The surface covered by this nanobody lies on a DUF2833 domain-containing protein. It spans helices, strands and the loops between them, and mixes aromatic and aliphatic side chains with polar and charged ones.

Target sequence: MRIYKANWLHLYMAALALADSDREEMDRLEAGRDPINVLTASSGDPTVHHISDDSGRVLAVGGHQNGVIWFVHTKHTEALSHIGKRRMLRLLARHLIHIKREAHRARPADQFHFTNVVSVDNQAHIKLLEHLGAVWWGDEVTINGHQFRQFFF

Starting nanobody: QVQLQESGGGLVQPGGSLRLSCAASGRTDSILGMGWFRQAPGKGREFVASIFWPGGRTDYTDSVKGRFTISRDNAKNTMYLQMNNLKPEDTATYYCARFKPTIGLGGEENYDHWGQGTQVTVSS

Residues are numbered sequentially along each chain, not by an antibody scheme. All structures and binding changes here are computed predictions, not laboratory measurements. Each round makes its swaps in the best design so far, called the template.

## Round 1: T58Y

When T58Y is introduced into CDR2 of the template, predicted binding declines. The backbone of T58 hydrogen bonds to target R107. Tyrosine could in principle keep that bond, so its bulk may be the difficulty, but the variant cannot be placed reliably enough to tell.

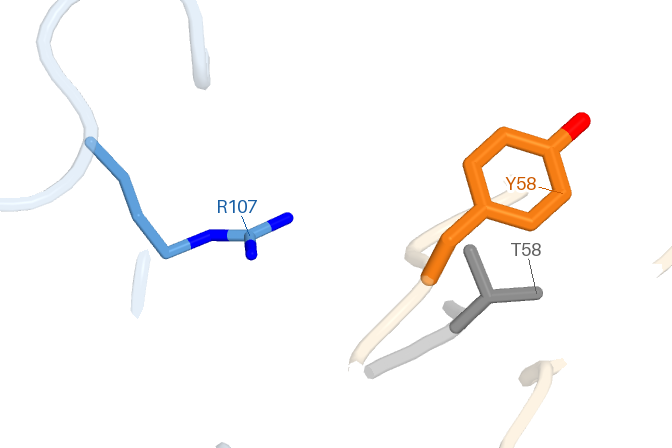
T58Y beside target R107, with the old side chain gray, the new one orange and the target blue. Throughout, dashed lines are the polar contacts of just the one model drawn; the description keeps to bonds found in a majority of the models.

## Round 2: G55D and R57S

Think of G55D with R57S as a predicted downgrade to binding. In the template's CDR2, the G55 backbone bonds to target Q150, while R57 touches target G67, bonds to the H113 backbone and forms a salt bridge with D110. The variant's position is uncertain, and neither swap can be singled out.

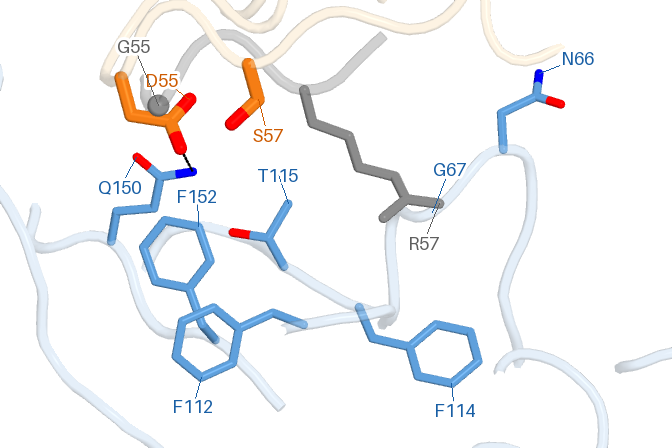
G55D and R57S near target G67, F112, T115 and Q150.

## Round 3: D59Y, P101W and G104N

With D59Y, P101W and G104N, the binder is expected to bind less tightly. D59 in CDR2 pairs with target R107. In CDR3, P101 rests on target L29 and E30, and G104 grazes target S42 and W70. Each replacement is larger, so crowding is possible, but no dependable complex emerges to show it.

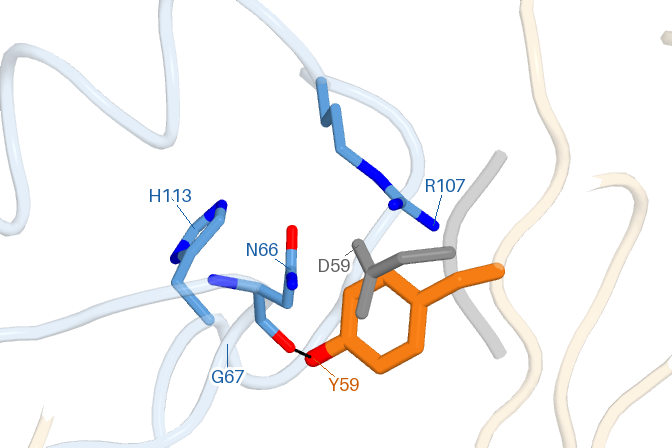
D59Y among target N66, G67, R107 and H113.

## Round 4: R57S and I103P

One would expect the R57S and I103P variant to bind more weakly than the template. Binder I103 sits against the hydrophobic side chains of target M26, W70 and V72. Proline has less reach and restricts the loop, but the binding geometry is unresolved, and R57S may share the cost. The starting design remains the template.

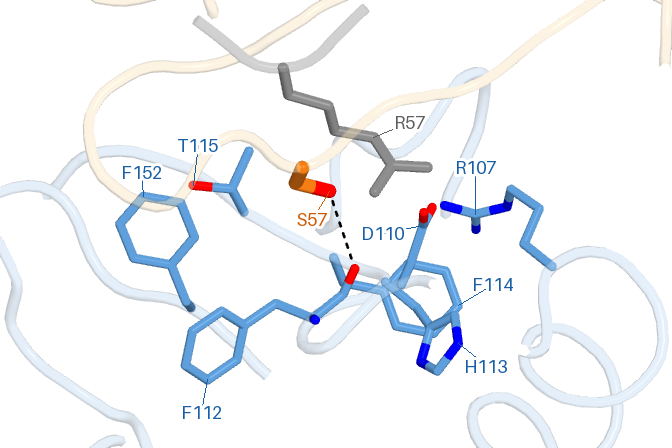
R57S near target R107, D110 and H113.

## Round 5: G55Y and R57P

Incorporating G55Y and R57P is predicted to boost affinity greatly. Position 55 trades its backbone bond to target Q150 for packing against target F112 and W137. P57 gives up arginine's salt bridge, removes a positive charge from beside target R107, and lies against target G67, H113, F114 and T115.

Binder T58 also gains hydrogen bonds to target D110, and binder S50 gains one to the target N66 backbone, although binder L32 leaves target V117. A compact, rigid proline may let CDR2 settle against the strand, but this round cannot separate the swaps. Both enter the template.

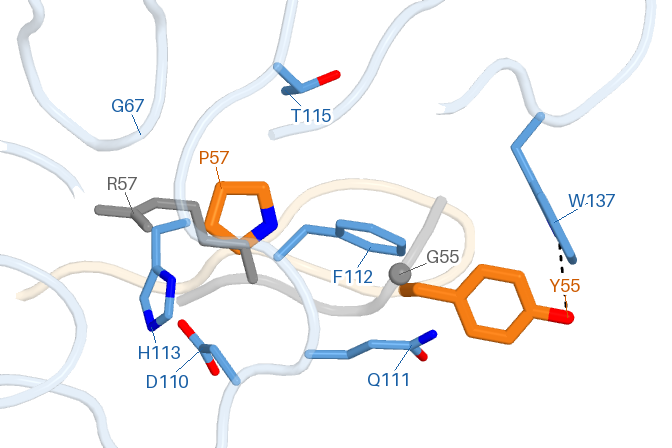
G55Y and R57P near target F112, H113, T115 and W137, with the old binder laid onto the new pose.

## Round 6: W53H

The modelled interface after W53H is plausibly more stable. Tryptophan at this CDR2 position offers only a backbone bond to target Q150, whereas histidine nestles against target F112, W137 and F152. The smaller ring seems to fit this aromatic cluster better. Binder L32 regains target V117 and bonds to Q150, and the binder Y55 backbone pairs with that of target Q111. H53 is carried forward.

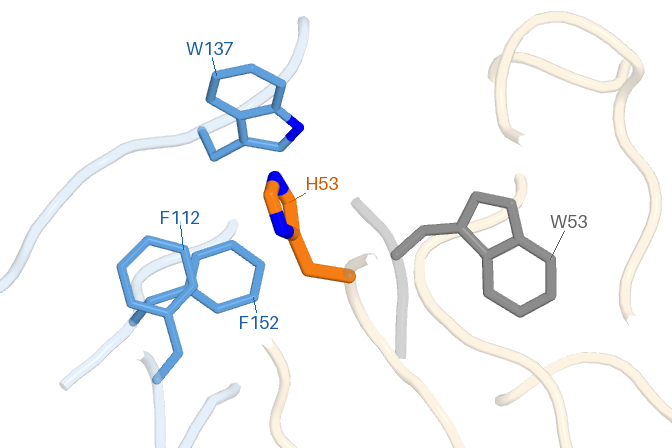
W53H beside target F112, W137 and F152.

## Round 7: H53L, Y55L and P57W

When H53L, Y55L and P57W are introduced, predicted binding declines sharply. L53 loses the aromatic cluster, although L55 reaches target F112 and W137. W57 keeps target F112 and F152 but leaves G67 and the H113 to T115 stretch, and binder T58 loses its bonds to target D110. Hydrophobic character alone apparently cannot replace a close fit.

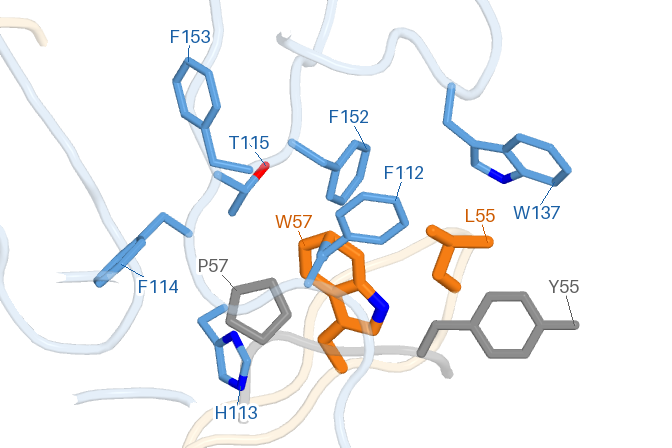
P57W and Y55L near target F112, T115, W137 and F152.

## Round 8: P101L, T102N and I103R

Think of P101L, T102N and I103R together as a step down in predicted binding. In CDR3, position 101 keeps target V117 but loses I143, and position 102 loses its hydrogen bond to target R33. Where I103 contacts target M26, L29, V38, W70 and V72, arginine merely brushes target E30. A charge probably suits that hydrophobic patch poorly, though all three swaps may contribute.

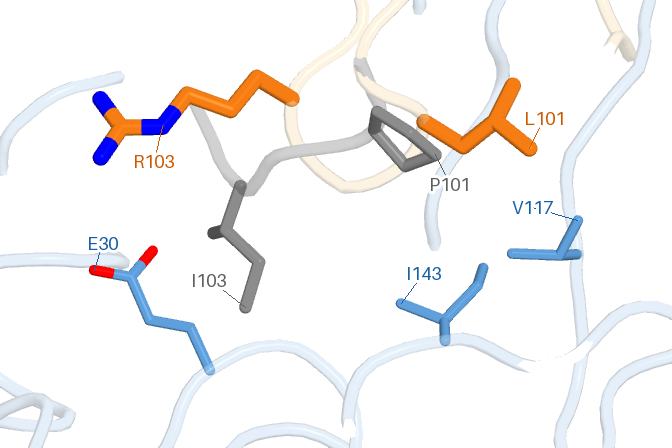
I103R and P101L near target E30, V117 and I143, with the old binder laid onto the new pose.

## Round 9: L32V, F52Y and G56M

With L32V, F52Y and G56M, the binder is expected to bind much less tightly. L32 in CDR1 lies against target V117, V141 and Q150. In CDR2, F52 covers target V68 and T115, while G56 makes little contact. The swaps shorten one side chain, add a hydroxyl to another and remove a flexible glycine. With no trustworthy placement of the variant, the cause stays open.

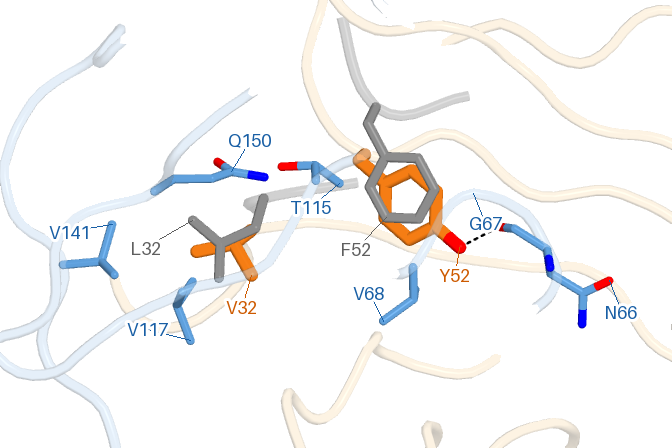
F52Y and L32V among target V68, T115, V117, V141 and Q150.

## Round 10: D59N, G104L and L105G

One would expect the D59N, G104L and L105G variant to bind more tightly than the template. N59 forgoes the salt bridge with target R107 and hydrogen bonds to the backbone of target N66 and G67. In CDR3, the leucine effectively moves back one place, leaving the polar target residues S42, D45 and Q65 for the hydrophobic V38, L39 and W70. That setting should suit leucine better, although N59 may share the credit. All three swaps join the template.

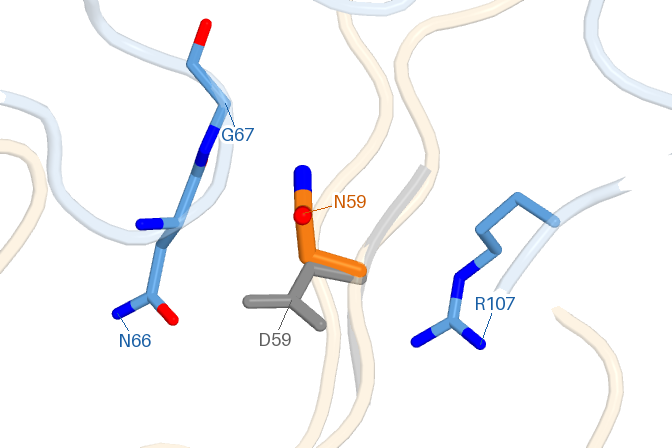
D59N beside target N66, G67 and R107.

## Round 11: L104Y and G106T

Incorporating L104Y and G106T is predicted to leave affinity about the same. Y104 keeps target V38 and W70, exchanges L39 for S42, and bonds to the V38 backbone. T106 loses a backbone bond to target Q65 but rests on N66 and V68. Gains and losses in CDR3 seem to balance, and the template stands.

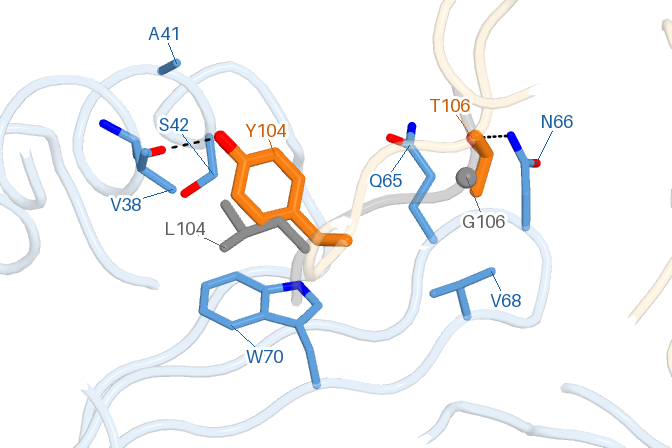
L104Y and G106T near target V38, S42, N66, V68 and W70.

## Round 12: H53I, P57V and T102Y

After H53I, P57V and T102Y, the modelled interface is plausibly far less stable. I53 loses histidine's aromatic packing and its hydrogen bond to target W137, and V57 no longer reaches target G67, F114 or T115. Y102 gains packing against target L29 and R33, apparently too little to offset the losses in CDR2.

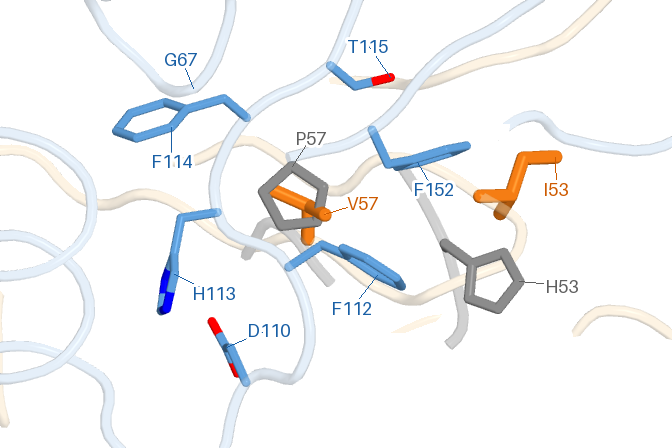
P57V and H53I near target G67, F112, F114, T115 and F152.

## Round 13: D29Q and L104I

When D29Q and L104I are introduced, predicted binding holds steady. Binder position 29, in CDR1, only skims target V141 with either residue. I104 meets target V38, L39 and W70 just as leucine does, suggesting that this patch tolerates different branching. Neither swap is kept.

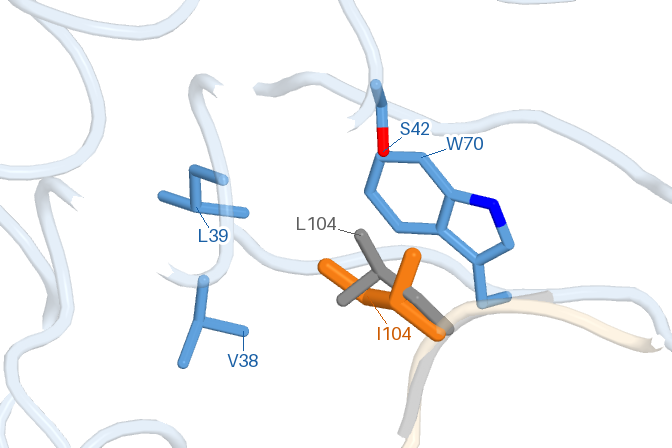
L104I among target V38, L39, S42 and W70.

## Round 14: T102L and G105A

Think of T102L with G105A as neutral for predicted binding. L102 keeps the backbone bond to target R33 and adds packing against E30 and R33, while A105 meets target Q65 and V68. Binder K100 gains a salt bridge with target E30, but binder G106 loses its bonds to target Q65 and N66, which may cancel the gains. The template is unchanged.

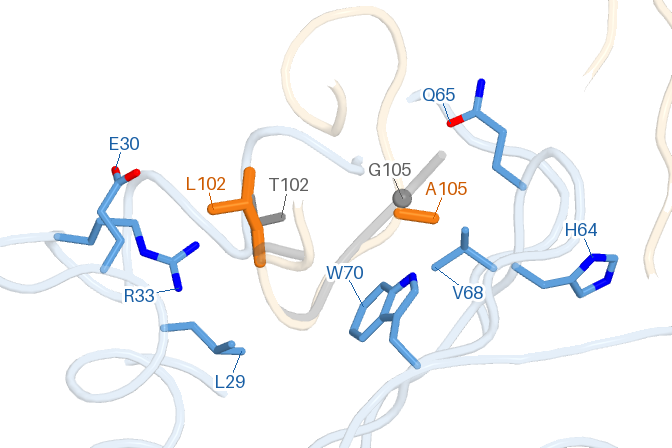
G105A and T102L near target E30, R33, Q65 and V68.

## Round 15: F52W, H53M and G107Q

With F52W, H53M and G107Q, the binder is expected to bind far less tightly. W52 still covers target V68 and T115, but M53 loses the aromatic cluster, and Q107 in CDR3 loses glycine's backbone bond to target Q65. Methionine behaves like leucine and isoleucine at position 53, which points toward the loss of histidine without isolating it.

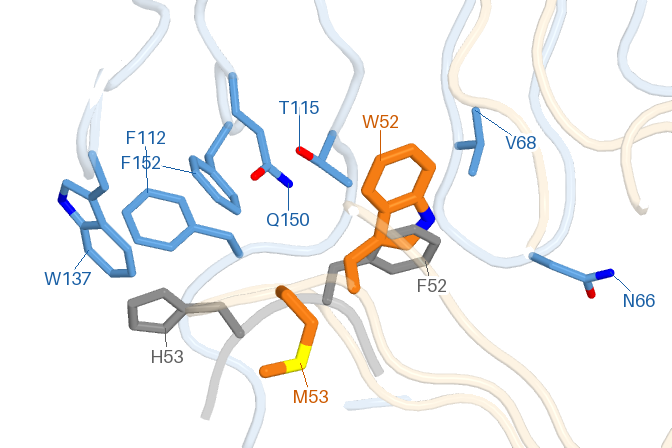
F52W and H53M near target V68, F112, T115, W137 and Q150.

## Round 16: P57L and P101T

One would expect the P57L and P101T variant to bind much more weakly than the template. L57 retains the target stretch from F112 to T115 but loses G67 and F152, and T101 loses target L29. Binder H53, though unchanged, stops packing against target F112 and W137. Proline at 57 may therefore help hold the rest of CDR2 in place.

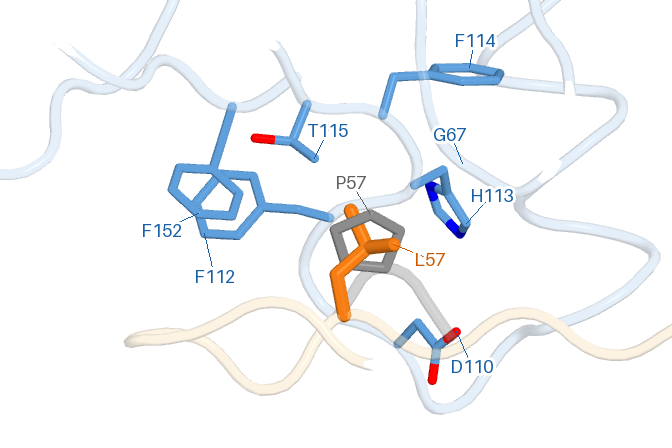
P57L among target G67, F112, H113, T115 and F152.

## Round 17: Y55G

Incorporating Y55G is not predicted to alter affinity appreciably. Glycine loses the ring's packing against target Q111 and F112 but keeps the backbone-to-backbone hydrogen bonds with both. The side chain thus seems dispensable in this template, hinting that R57P mattered more in round 5. The template retains Y55.

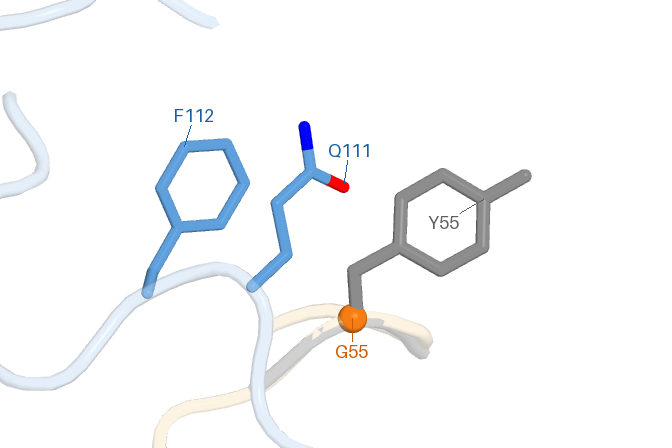
Y55G beside target Q111 and F112.

## Round 18: F99Y and I103L

The modelled interface after F99Y and I103L is plausibly as stable as before. Either ring at CDR3 position 99 rests on target V68. L103 loses target E25 but keeps M26, L29 and the backbone bond to N116. These conservative swaps preserve most contacts and are not adopted.

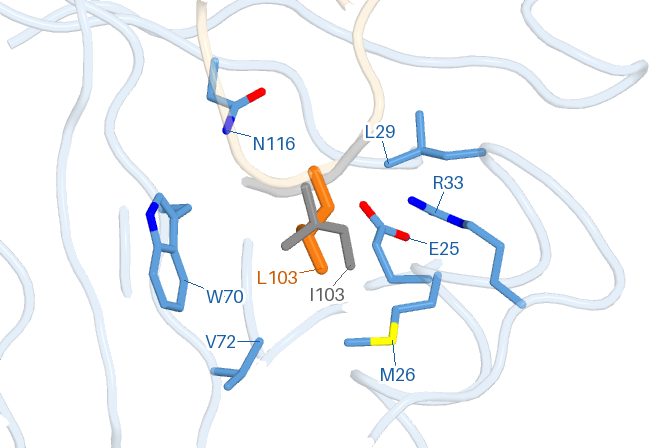
I103L near target E25, M26, L29 and N116.

## What the target wants

The best design is the template from round 10, which carries W53H, G55Y, R57P, D59N, G104L and L105G. Its interface is modelled with confidence, and it is predicted to bind far better than the starting nanobody.

Final sequence: QVQLQESGGGLVQPGGSLRLSCAASGRTDSILGMGWFRQAPGKGREFVASIFHPYGPTNYTDSVKGRFTISRDNAKNTMYLQMNNLKPEDTATYYCARFKPTILGGGEENYDHWGQGTQVTVSS

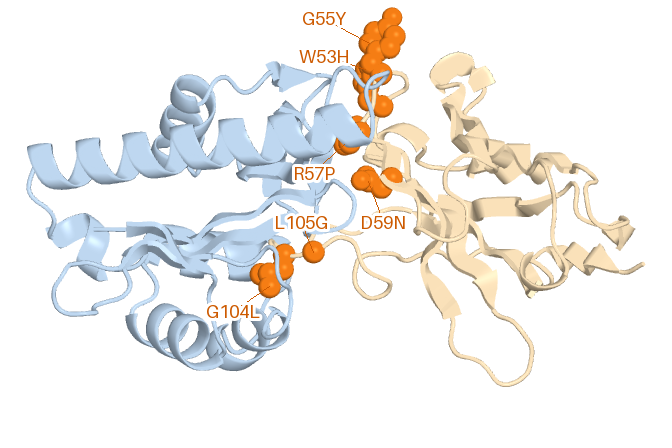
The final complex, with the target pale blue, the binder pale orange and side chains that differ from the start as orange spheres.

The predictions favor a CDR2 closely fitted to the target's strands and aromatic cluster: histidine at 53 against target F112, W137 and F152, and proline at 57 against target G67 and F112 to T115. Position 55 appears to need backbone pairing more than a particular side chain. Asparagine at 59 can bond to the target N66 and G67 backbone, and the starting salt bridges from 57 and 59 are not required. Binder L32 and F52 add hydrophobic support.

In CDR3, the predictions favor hydrophobic side chains facing the target's helices: isoleucine or leucine at 103 for target M26 and L29, and leucine, isoleucine or tyrosine at 104 for target V38 and W70, followed by a small residue at 105.

They disfavor tryptophan at 53 and, in the starting design, tyrosine at 58. Aliphatic residues at 53, larger replacements for P57, arginine or proline at 103, and replacements for P101 also look worth avoiding, although that evidence comes only from combined swaps.